Q: An arginine on one strand sits amid the loops and helices of this site on biotin carboxylase from Xanthomonadaceae, the target of a helical minibinder.

The target sequence: MPPLPPPSATPRTVLTLCAGGAPRDPHERATQVWIAQRLAALTGWEFGGEYDPQRLLGAASPYFVPDATLTTAQAARLGIEGEHDLFGGVVPHAFVADKVITHPLPAADSYAPEGWDPALAQRLAGAVLPGFSVFDREEIEAAGLQLLALGGPIRLKQAQARGGHGQQLVADAAALHAAVAALDPEAVRRHGVVLEQHLERATTCSVGGIRVAGLHLSYLGTQHQTTSRDGAEVYAGSCLRVVRGGLEALDALARDPVERTALRHAQRYEAAVEATHPGFFASRRNYDVVAGYDAAGRWRCGVLEQSWRPGGASPAEIAALAMFLAPDPPRTLEVSCHESHDPAHPPPAHAQVHYHDPSAPHGPVLKYAVVTSPA

The starting binder: MSDEEAVKKLRELLEEFLTSEDITFLEFSYALNELVSNSSEEFWDLFEEIVDKHFDKIQARLRR

Backbone model:
């Protein structure tokens, strides 16, 4: 049992915040609450439940765990002054939180959200795959044809979609025409779409980090899949290798050229956003980086998207934080997060369960984090 | 040709390519991603130096 904190410490109140506008699935809400409760426990702060603007009067020193990246306007209304006030991030415009920032517009006079800065695309060049972000359905087909002319298929991604639901592989001009015709022009104008080169034999690496409770932790991550009882491949979790320090501390942790290149590209991506969008800050960051082969067989690596909000790996990030706050912290740490649908396999010993619904309509759901190896 | 002359010549050719007005920004981005994905950290610094030196010229491709 850890000793009590000194009496001079000023406690904060940890609050969950619903900023994303849509109802969250129960399992996502449960994970958000779990993250907030764990952060309160690890810091010695109080968990205050869900933020309610009608009841905020009298809450001292709030610390927020949002379900979305916040704008500077939202942060100002909440009294968020910097990365020490939330587990997430703040951007000057809503579109900066989305993958649409990764690529240039098709033309200089293309429609764009207010605050779009074309300097970002130049600063990102080299660290991202060739692509376009498009906010006018009438421009998508011409932009897609330019990408198809580079060779091989492309991906069309709807910016507001999650989990790949709004993403499709487009092999040729006819498929492109059909895909564009199916898009809602108003949704395109509001949220945008991404057109991006497709890579074969692709692998995905995560580069990320958190800054909370006086610690700065960074990680390299991978995803893994397993075979369900029906024989399908399903997402089974992520594995993070964690070190104290910023992204630069990951240089010693990278084991191969793929991880080293992913790290360089993620660092370039973050620096480009910082240089282009003053007012950006984040206490939680994750960059998904893909590596694979283009249609000519040339190896490529590029950042797919950023996240400055609690995400799927955040339970593992919190489990790592607990280990680094302990009296004899490791130099490096392996942690993992898991999603299981198999009732025959109980969670392993020492699992930190953040969601368990044994009675879910489509079979049991179990989500947990595990410290797998201190190194 | 000396190693120093070869390096200087390769730098000049790379600079000419990266600043060419005959390529679109998409073609520039396509080439740069391949080059930096397959290069060492030292050559990444070189590419960044050239891109920064010619920032406005390269930026003009985004305006076309």

How does the binder meet the site?

A: All structures and binding outcomes here are computed, and none is measured. Binder positions run to 64, so higher numbers belong to the target. The binder's second helix lies against that arginine, Arg300, and a nonpolar patch around Pro130. Its third helix runs from Arg264 and Arg268 toward Gln122 and Pro118. Each candidate is compared with the best so far, the working design.

Q: Is p.Glu34Arg tolerated without loss of affinity?

A: No, predicted affinity is lost. The binder's Glu34 forms salt bridges with the target's Arg298 and Arg300. Arginine still rests against Arg298, but replaces attraction with neighboring positive charges, the likely cause.

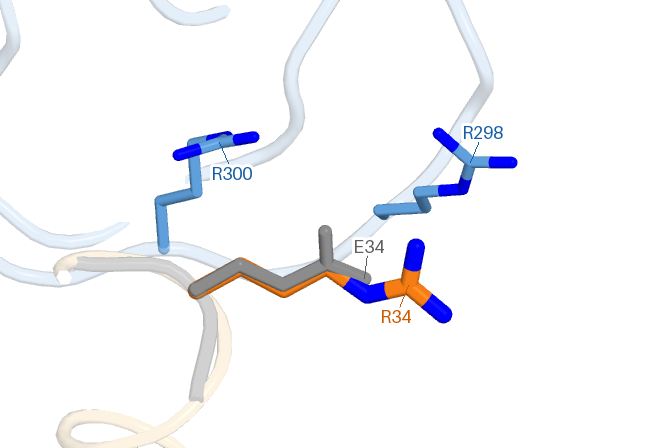
Position 34 in p.Glu34Arg near Arg298 and Arg300, with the old side chain gray, the new one orange and target residues blue. These views use one predicted model apiece and draw its polar contacts as dashes; the discussion ignores those that don't recur across predictions.

Q: Up, down or flat: how does p.Phe55Tyr/p.Leu62Arg affect binding?

A: Down, in the prediction. On the third helix, Phe55 lies against Ala119 and Gln122 and hydrogen-bonds to Gln122 through its backbone, whereas tyrosine only grazes them. Arg62 touches Pro118 as leucine does. Looser packing at 55 may be responsible, but the substitutions are not separated.

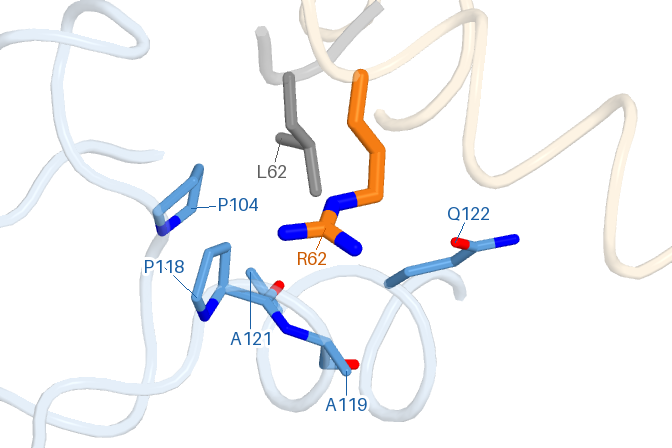
The p.Leu62Arg substitution beside the target's Pro118, Ala121 and Gln122.

Q: Would p.Ser37Glu/p.Glu41Met/p.Phe55Trp/p.Arg64Lys make the binder better?

A: Probably not; predicted binding is far worse, with no reliable placement on the target. Ser37 hydrogen-bonds to His265 and the Cys301 backbone, where a longer, charged glutamate may not fit. Glu41's salt bridge to Arg260 and Phe55's packing are also at stake, while Arg64 is peripheral. No single culprit emerges.

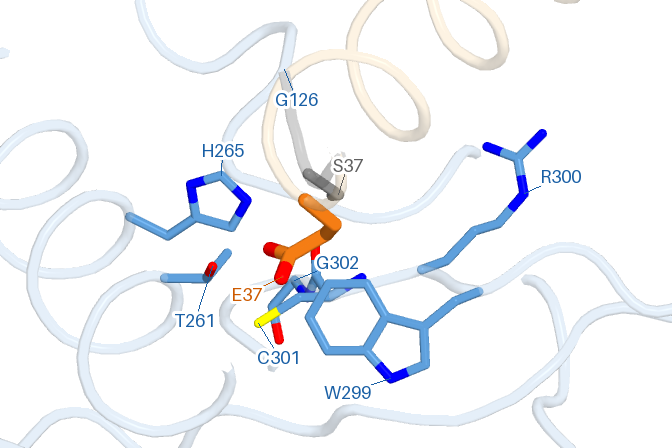
The p.Ser37Glu substitution, laid onto the earlier design's pose, near His265, Trp299 and Cys301.

Q: Does p.Leu62Trp make this a weaker binder?

A: Not weaker; it is predicted to be far stronger. Leucine, near the end of the third helix, reaches only Pro118. Tryptophan also covers Ala107, Ala108 and Gln122, so its broad ring plausibly buries surface that leucine leaves open. Elsewhere, Phe47 gains contact with Arg268, although Ser37 and Gln59 lose hydrogen bonds. This becomes the working design.

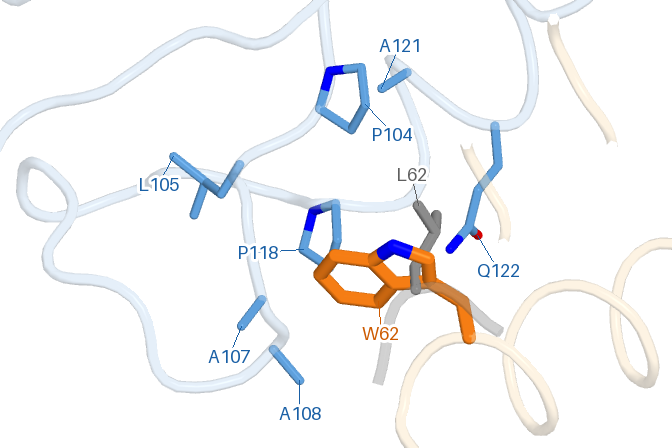
The p.Leu62Trp substitution among the target's Ala107, Ala108, Pro118 and Gln122.

Q: Is p.Leu26Gln/p.Tyr30Trp/p.Asn33Arg/p.Phe47Arg better, worse or the same as the working design?

A: Far worse, as modelled, and its position on the target is uncertain. In the working design, Leu26 nestles among Pro130, Phe132, Leu147 and Leu150, a poor setting for polar glutamine. Tyr30 hydrogen-bonds to Arg298, and Asn33 to Arg300 and the target's backbone. Arginines at 33 and 47 could also repel Arg300 and Arg268. Any of these might contribute.

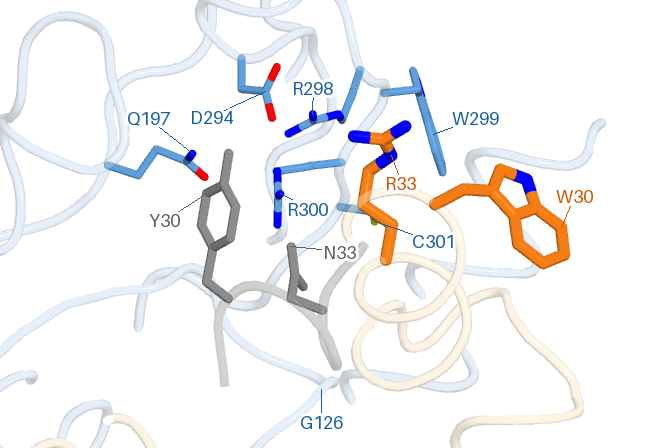
The p.Asn33Arg and p.Tyr30Trp substitutions, laid onto the earlier design's pose, near Gly126, Arg298 and Arg300.

Q: Is p.Tyr30Asp/p.Glu34Ala/p.Asn38Phe/p.Trp62His neutral for binding?

A: No, it is predicted to be highly detrimental. Asp30 gains a salt bridge to Arg300 but lacks tyrosine's hydrogen bond to Arg298, and Ala34 gives up glutamate's salt bridges. Phe38 leans on Trp299 instead of bonding to its backbone. His62 hydrogen-bonds to Gln122 but leaves Ala107, Ala108 and Pro118 uncovered. The gains apparently cannot repay the losses.

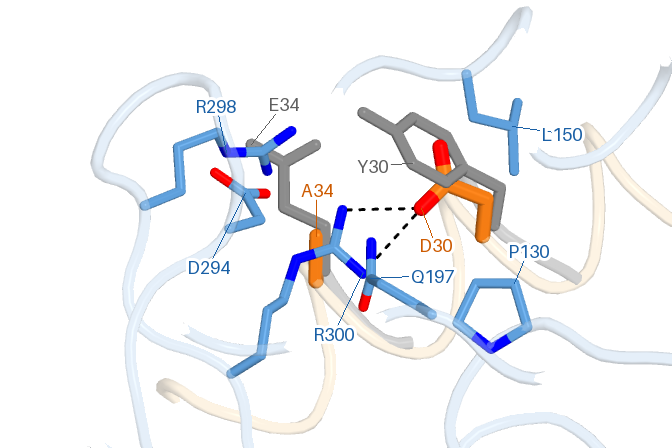
The p.Tyr30Asp and p.Glu34Ala substitutions near Pro130, Leu150, Arg298 and Arg300.

Q: Is p.Glu34Asn/p.Trp44Arg/p.Val51Thr/p.Phe55Lys tolerated?

A: No, predicted affinity falls sharply, and no dependable bound structure emerges. The candidate removes the acid facing Arg298 and Arg300, and puts positive charges where Trp44 meets Arg264 and Phe55 meets Arg123. Val51 has little contact to lose. Charge mismatch is a reasonable, unproven explanation.

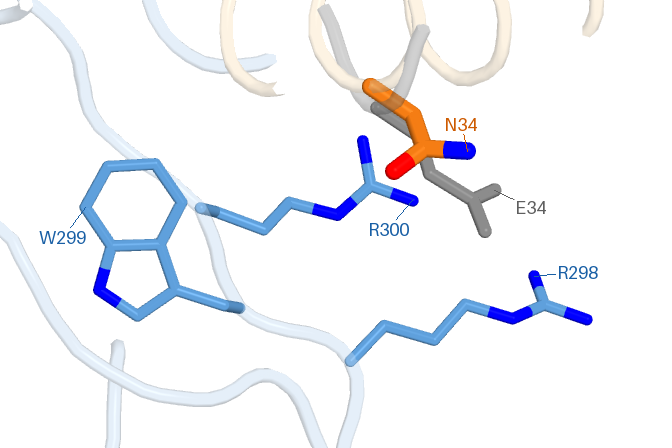
The p.Glu34Asn substitution beside Arg298, Trp299 and Arg300.

Q: Up, down or flat for p.Asp45Gln/p.Glu48Gln?

A: Far down, by prediction. These third-helix acids pair with the target's helical arginines, Asp45 with Arg264 and Glu48 with Arg268. Gln45 finds no lasting partner, and Gln48 merely rests against Arg268. Since glutamine is close to glutamate in shape, lost charge is the likely explanation, though neither position is tested alone.

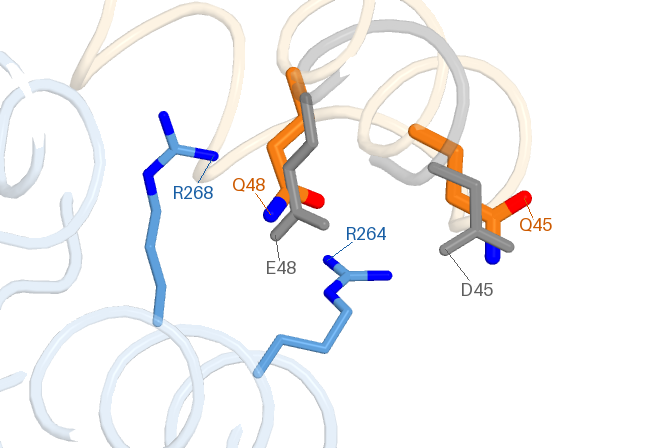
The p.Glu48Gln and p.Asp45Gln substitutions facing Arg264 and Arg268.

Q: Would p.Asn33His/p.Trp62Tyr improve the binder?

A: Probably not; it looks far worse in the model, which cannot place it with confidence. Asn33's compact amide can both donate and accept hydrogen bonds, and it engages Arg300 and the backbones of Gly126, Val128 and Cys301. A histidine ring may not reproduce that geometry. Tyrosine also offers less surface than Trp62, so blame may be shared.

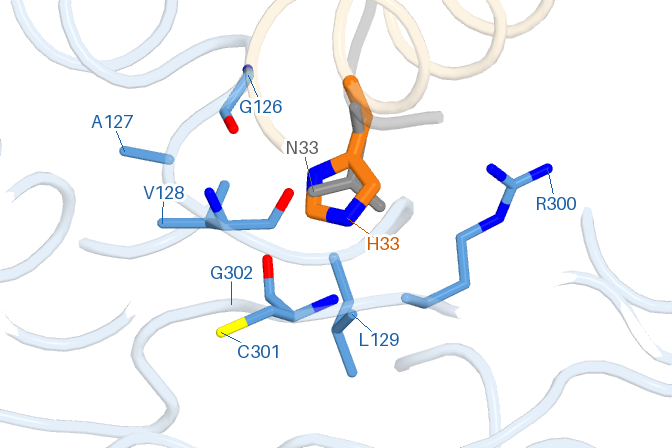
The p.Asn33His substitution among Gly126, Val128, Arg300 and Cys301.

Q: Does p.Glu34Gln/p.Phe47Leu/p.Phe55Leu/p.Arg63Asp weaken binding?

A: Yes, it is predicted to be much weaker. Gln34 hydrogen-bonds to Arg300 but cannot form glutamate's salt bridges. Leu47 loses Arg268, and Leu55 keeps Gln122 while losing Ala119 and Arg123. Position 63 stays marginal. A new salt bridge from Asp52 to Arg268 apparently cannot offset the lost charge pairing and aromatic surface.

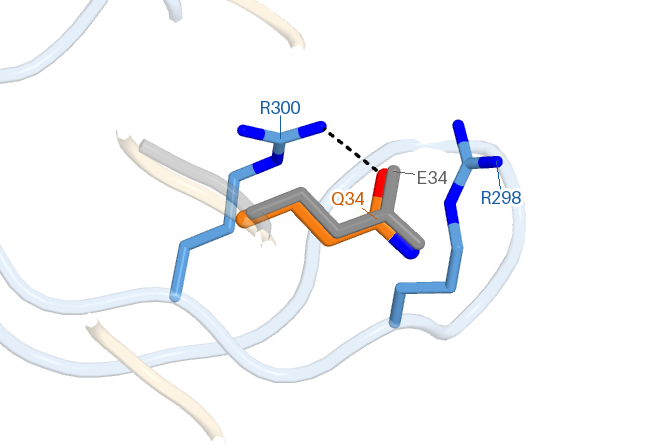
The p.Glu34Gln substitution beside Arg298 and Arg300.

Q: Is p.Trp44Tyr better, worse or the same?

A: Much worse, as computed. Trp44 lies against Arg264; tyrosine keeps that contact, adds His265 and Arg268, and hydrogen-bonds to His265. Elsewhere, Phe47 loses Arg268 and Gln59 loses Gln122, while Phe25, Phe28 and Ser37 gain contacts. These changes do not explain so large a drop.

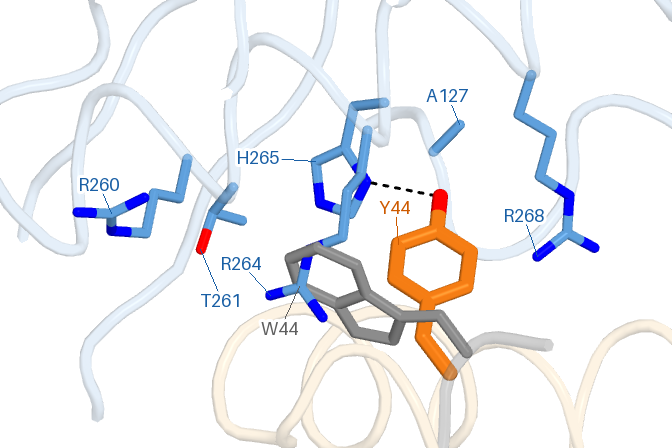
The p.Trp44Tyr substitution near Arg264, His265 and Arg268.

Q: Is p.Phe25Leu/p.Asn33Arg a neutral change?

A: No, it is predicted to be very detrimental, leaving no trustworthy binding arrangement. Leucine shrinks the side chain that meets Pro104 and Gln122, while arginine brings bulk and positive charge beside Arg300. Each candidate replacing Asn33 has lost a reliable placement, which suggests that its hydrogen bonds anchor the binder, although other substitutions always accompany it.

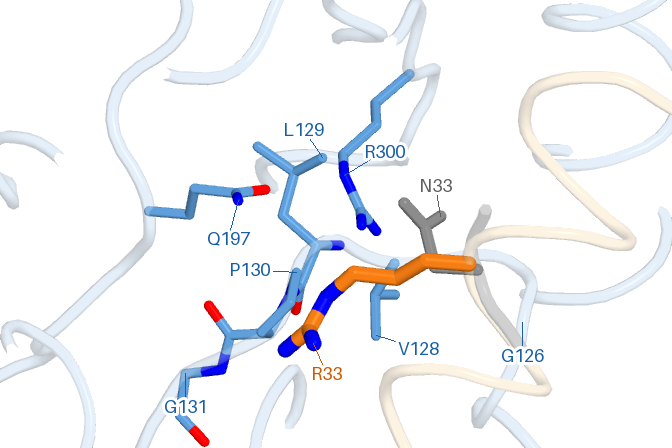
The p.Asn33Arg substitution, laid onto the earlier design's pose, near Gly126, Val128 and Arg300.

Q: Is p.Glu41Pro/p.Val51Tyr tolerated without loss of affinity?

A: Yes, and predicted affinity even improves. Val51 scarcely reaches Arg268, whereas the longer tyrosine hydrogen-bonds to the backbone of Gln122. Asp52 also gains a salt bridge to Arg268. Glu41 by now only brushes the target, as does proline, which often suits the start of a helix. Either substitution could help, and both enter the working design.

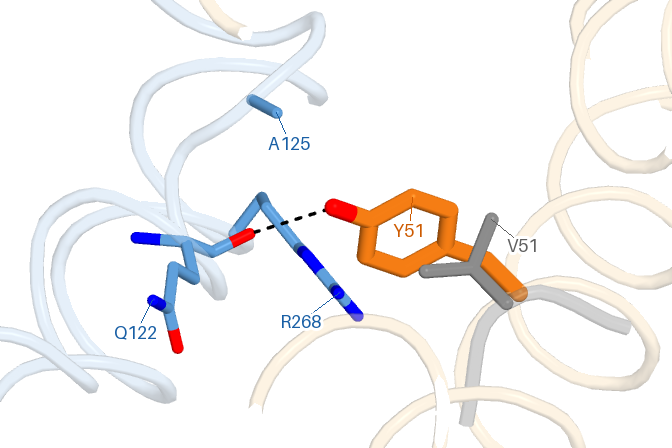
The p.Val51Tyr substitution near Gln122, Ala125 and Arg268.

Q: Up, down or flat for p.Tyr30Lys/p.Glu34Asp/p.Glu48Pro/p.Phe55Tyr?

A: Steeply down, in the prediction. Lys30 bonds to the Leu150 backbone but sets a positive charge beside Arg300. The shorter Asp34 pairs with Arg298 yet misses Arg300. Pro48 loses the salt bridge to Arg268 and may distort the third helix, while Tyr55 retains only Arg123. The damage may well be cumulative.

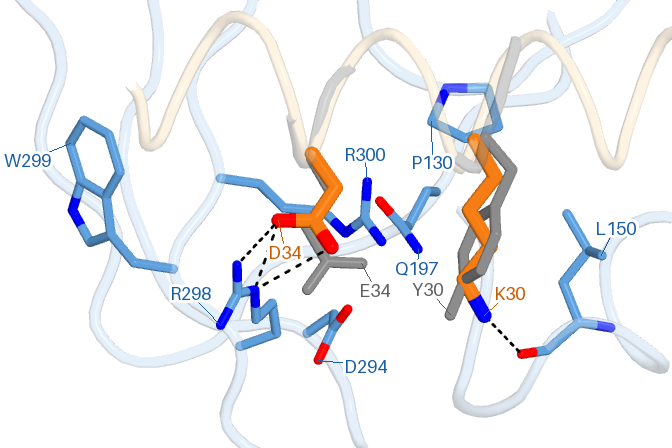
The p.Tyr30Lys and p.Glu34Asp substitutions near Leu150, Arg298 and Arg300.

Q: Would p.Phe25Met/p.Leu26Met/p.Glu34Tyr/p.Glu48Asp make the binder better?

A: Probably not; modelled binding is worse. Met25 keeps Pro104 but loses Gln122, and Met26 trades Gln146 and Leu150 for Gly131. Tyr34 lies against Arg298 and Arg300 without salt bridges, and Trp62 slips off Ala107 and Ala108. Asp48 pairs with both Arg264 and Arg268, which seemingly does not compensate.

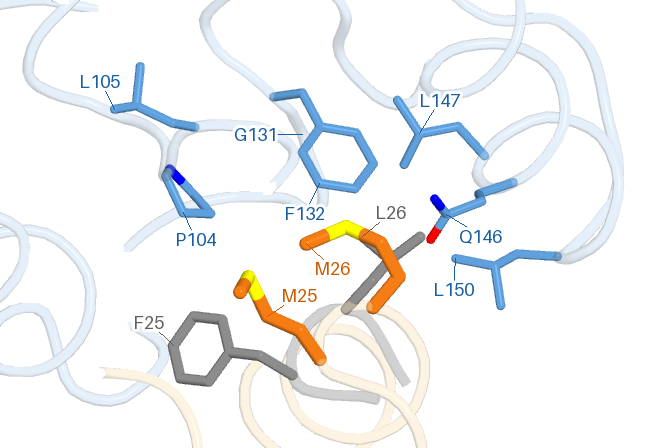
The p.Leu26Met and p.Phe25Met substitutions near Pro104, Phe132, Leu147 and Leu150.

Q: Does p.Ser37Asn/p.Glu42Asp/p.Trp44Tyr/p.Arg63Leu make this a weaker binder?

A: Not weaker; stronger, according to the prediction. Asn37 preserves serine's hydrogen bonds to His265 and the Cys301 backbone, and adds packing against Cys301. Tyr44 gives up tryptophan's contact with Thr261 but reaches Arg268 and hydrogen-bonds to His265. Positions 42 and 63 make little or no contact. Because p.Trp44Tyr fares badly alone in an earlier design, its effect seems to depend on its surroundings, and no substitution earns sole credit. All four are kept.

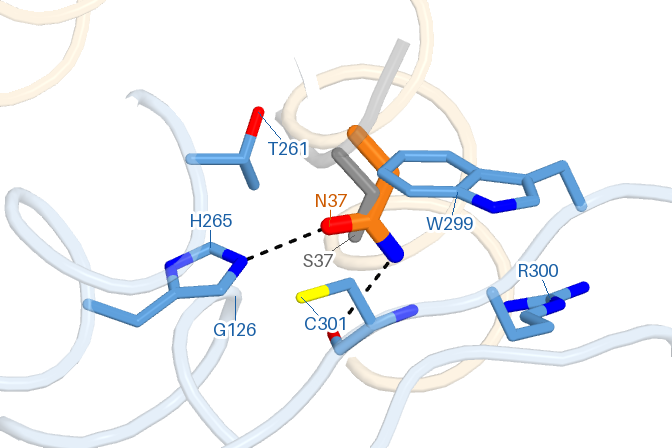
The p.Ser37Asn substitution among His265, Trp299, Arg300 and Cys301.

Q: Which design is best overall?

A: That last candidate, with a confidently modelled interface and far better predicted binding than the start. It carries p.Ser37Asn/p.Glu41Pro/p.Glu42Asp/p.Trp44Tyr/p.Val51Tyr/p.Leu62Trp/p.Arg63Leu.

Its sequence: MSDEEAVKKLRELLEEFLTSEDITFLEFSYALNELVNNSSPDFYDLFEEIYDKHFDKIQARWLR

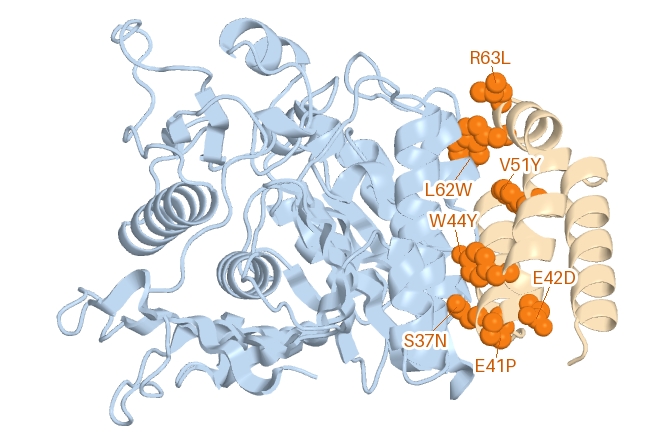
The final complex, with the target pale blue, the binder pale orange and side chains that differ from the start as orange spheres.

Q: What does this target want from a binder?

A: The predictions favor acids facing its arginines: Glu34 for Arg298 and Arg300, and Asp45 and Glu48 for Arg264 and Arg268. They favor compact polar side chains at 33 and 37 that hydrogen-bond to the target's backbone, with asparagine at both in the best design.

Packing comes from Leu26 and Tyr30 near Pro130, and from Phe25, Phe55 and Trp62 around Gln122. Tryptophan at 62 is the only gain traced to one substitution. Tyrosines at 44 and 51 add hydrogen bonds, but appear in improved designs only alongside other changes.

The predictions argue against positive charges near the target's arginines, neutralizing the acids, enlarging Asn33 and shrinking the aromatic residues at 55 and 62, though most of that evidence comes from combined substitutions.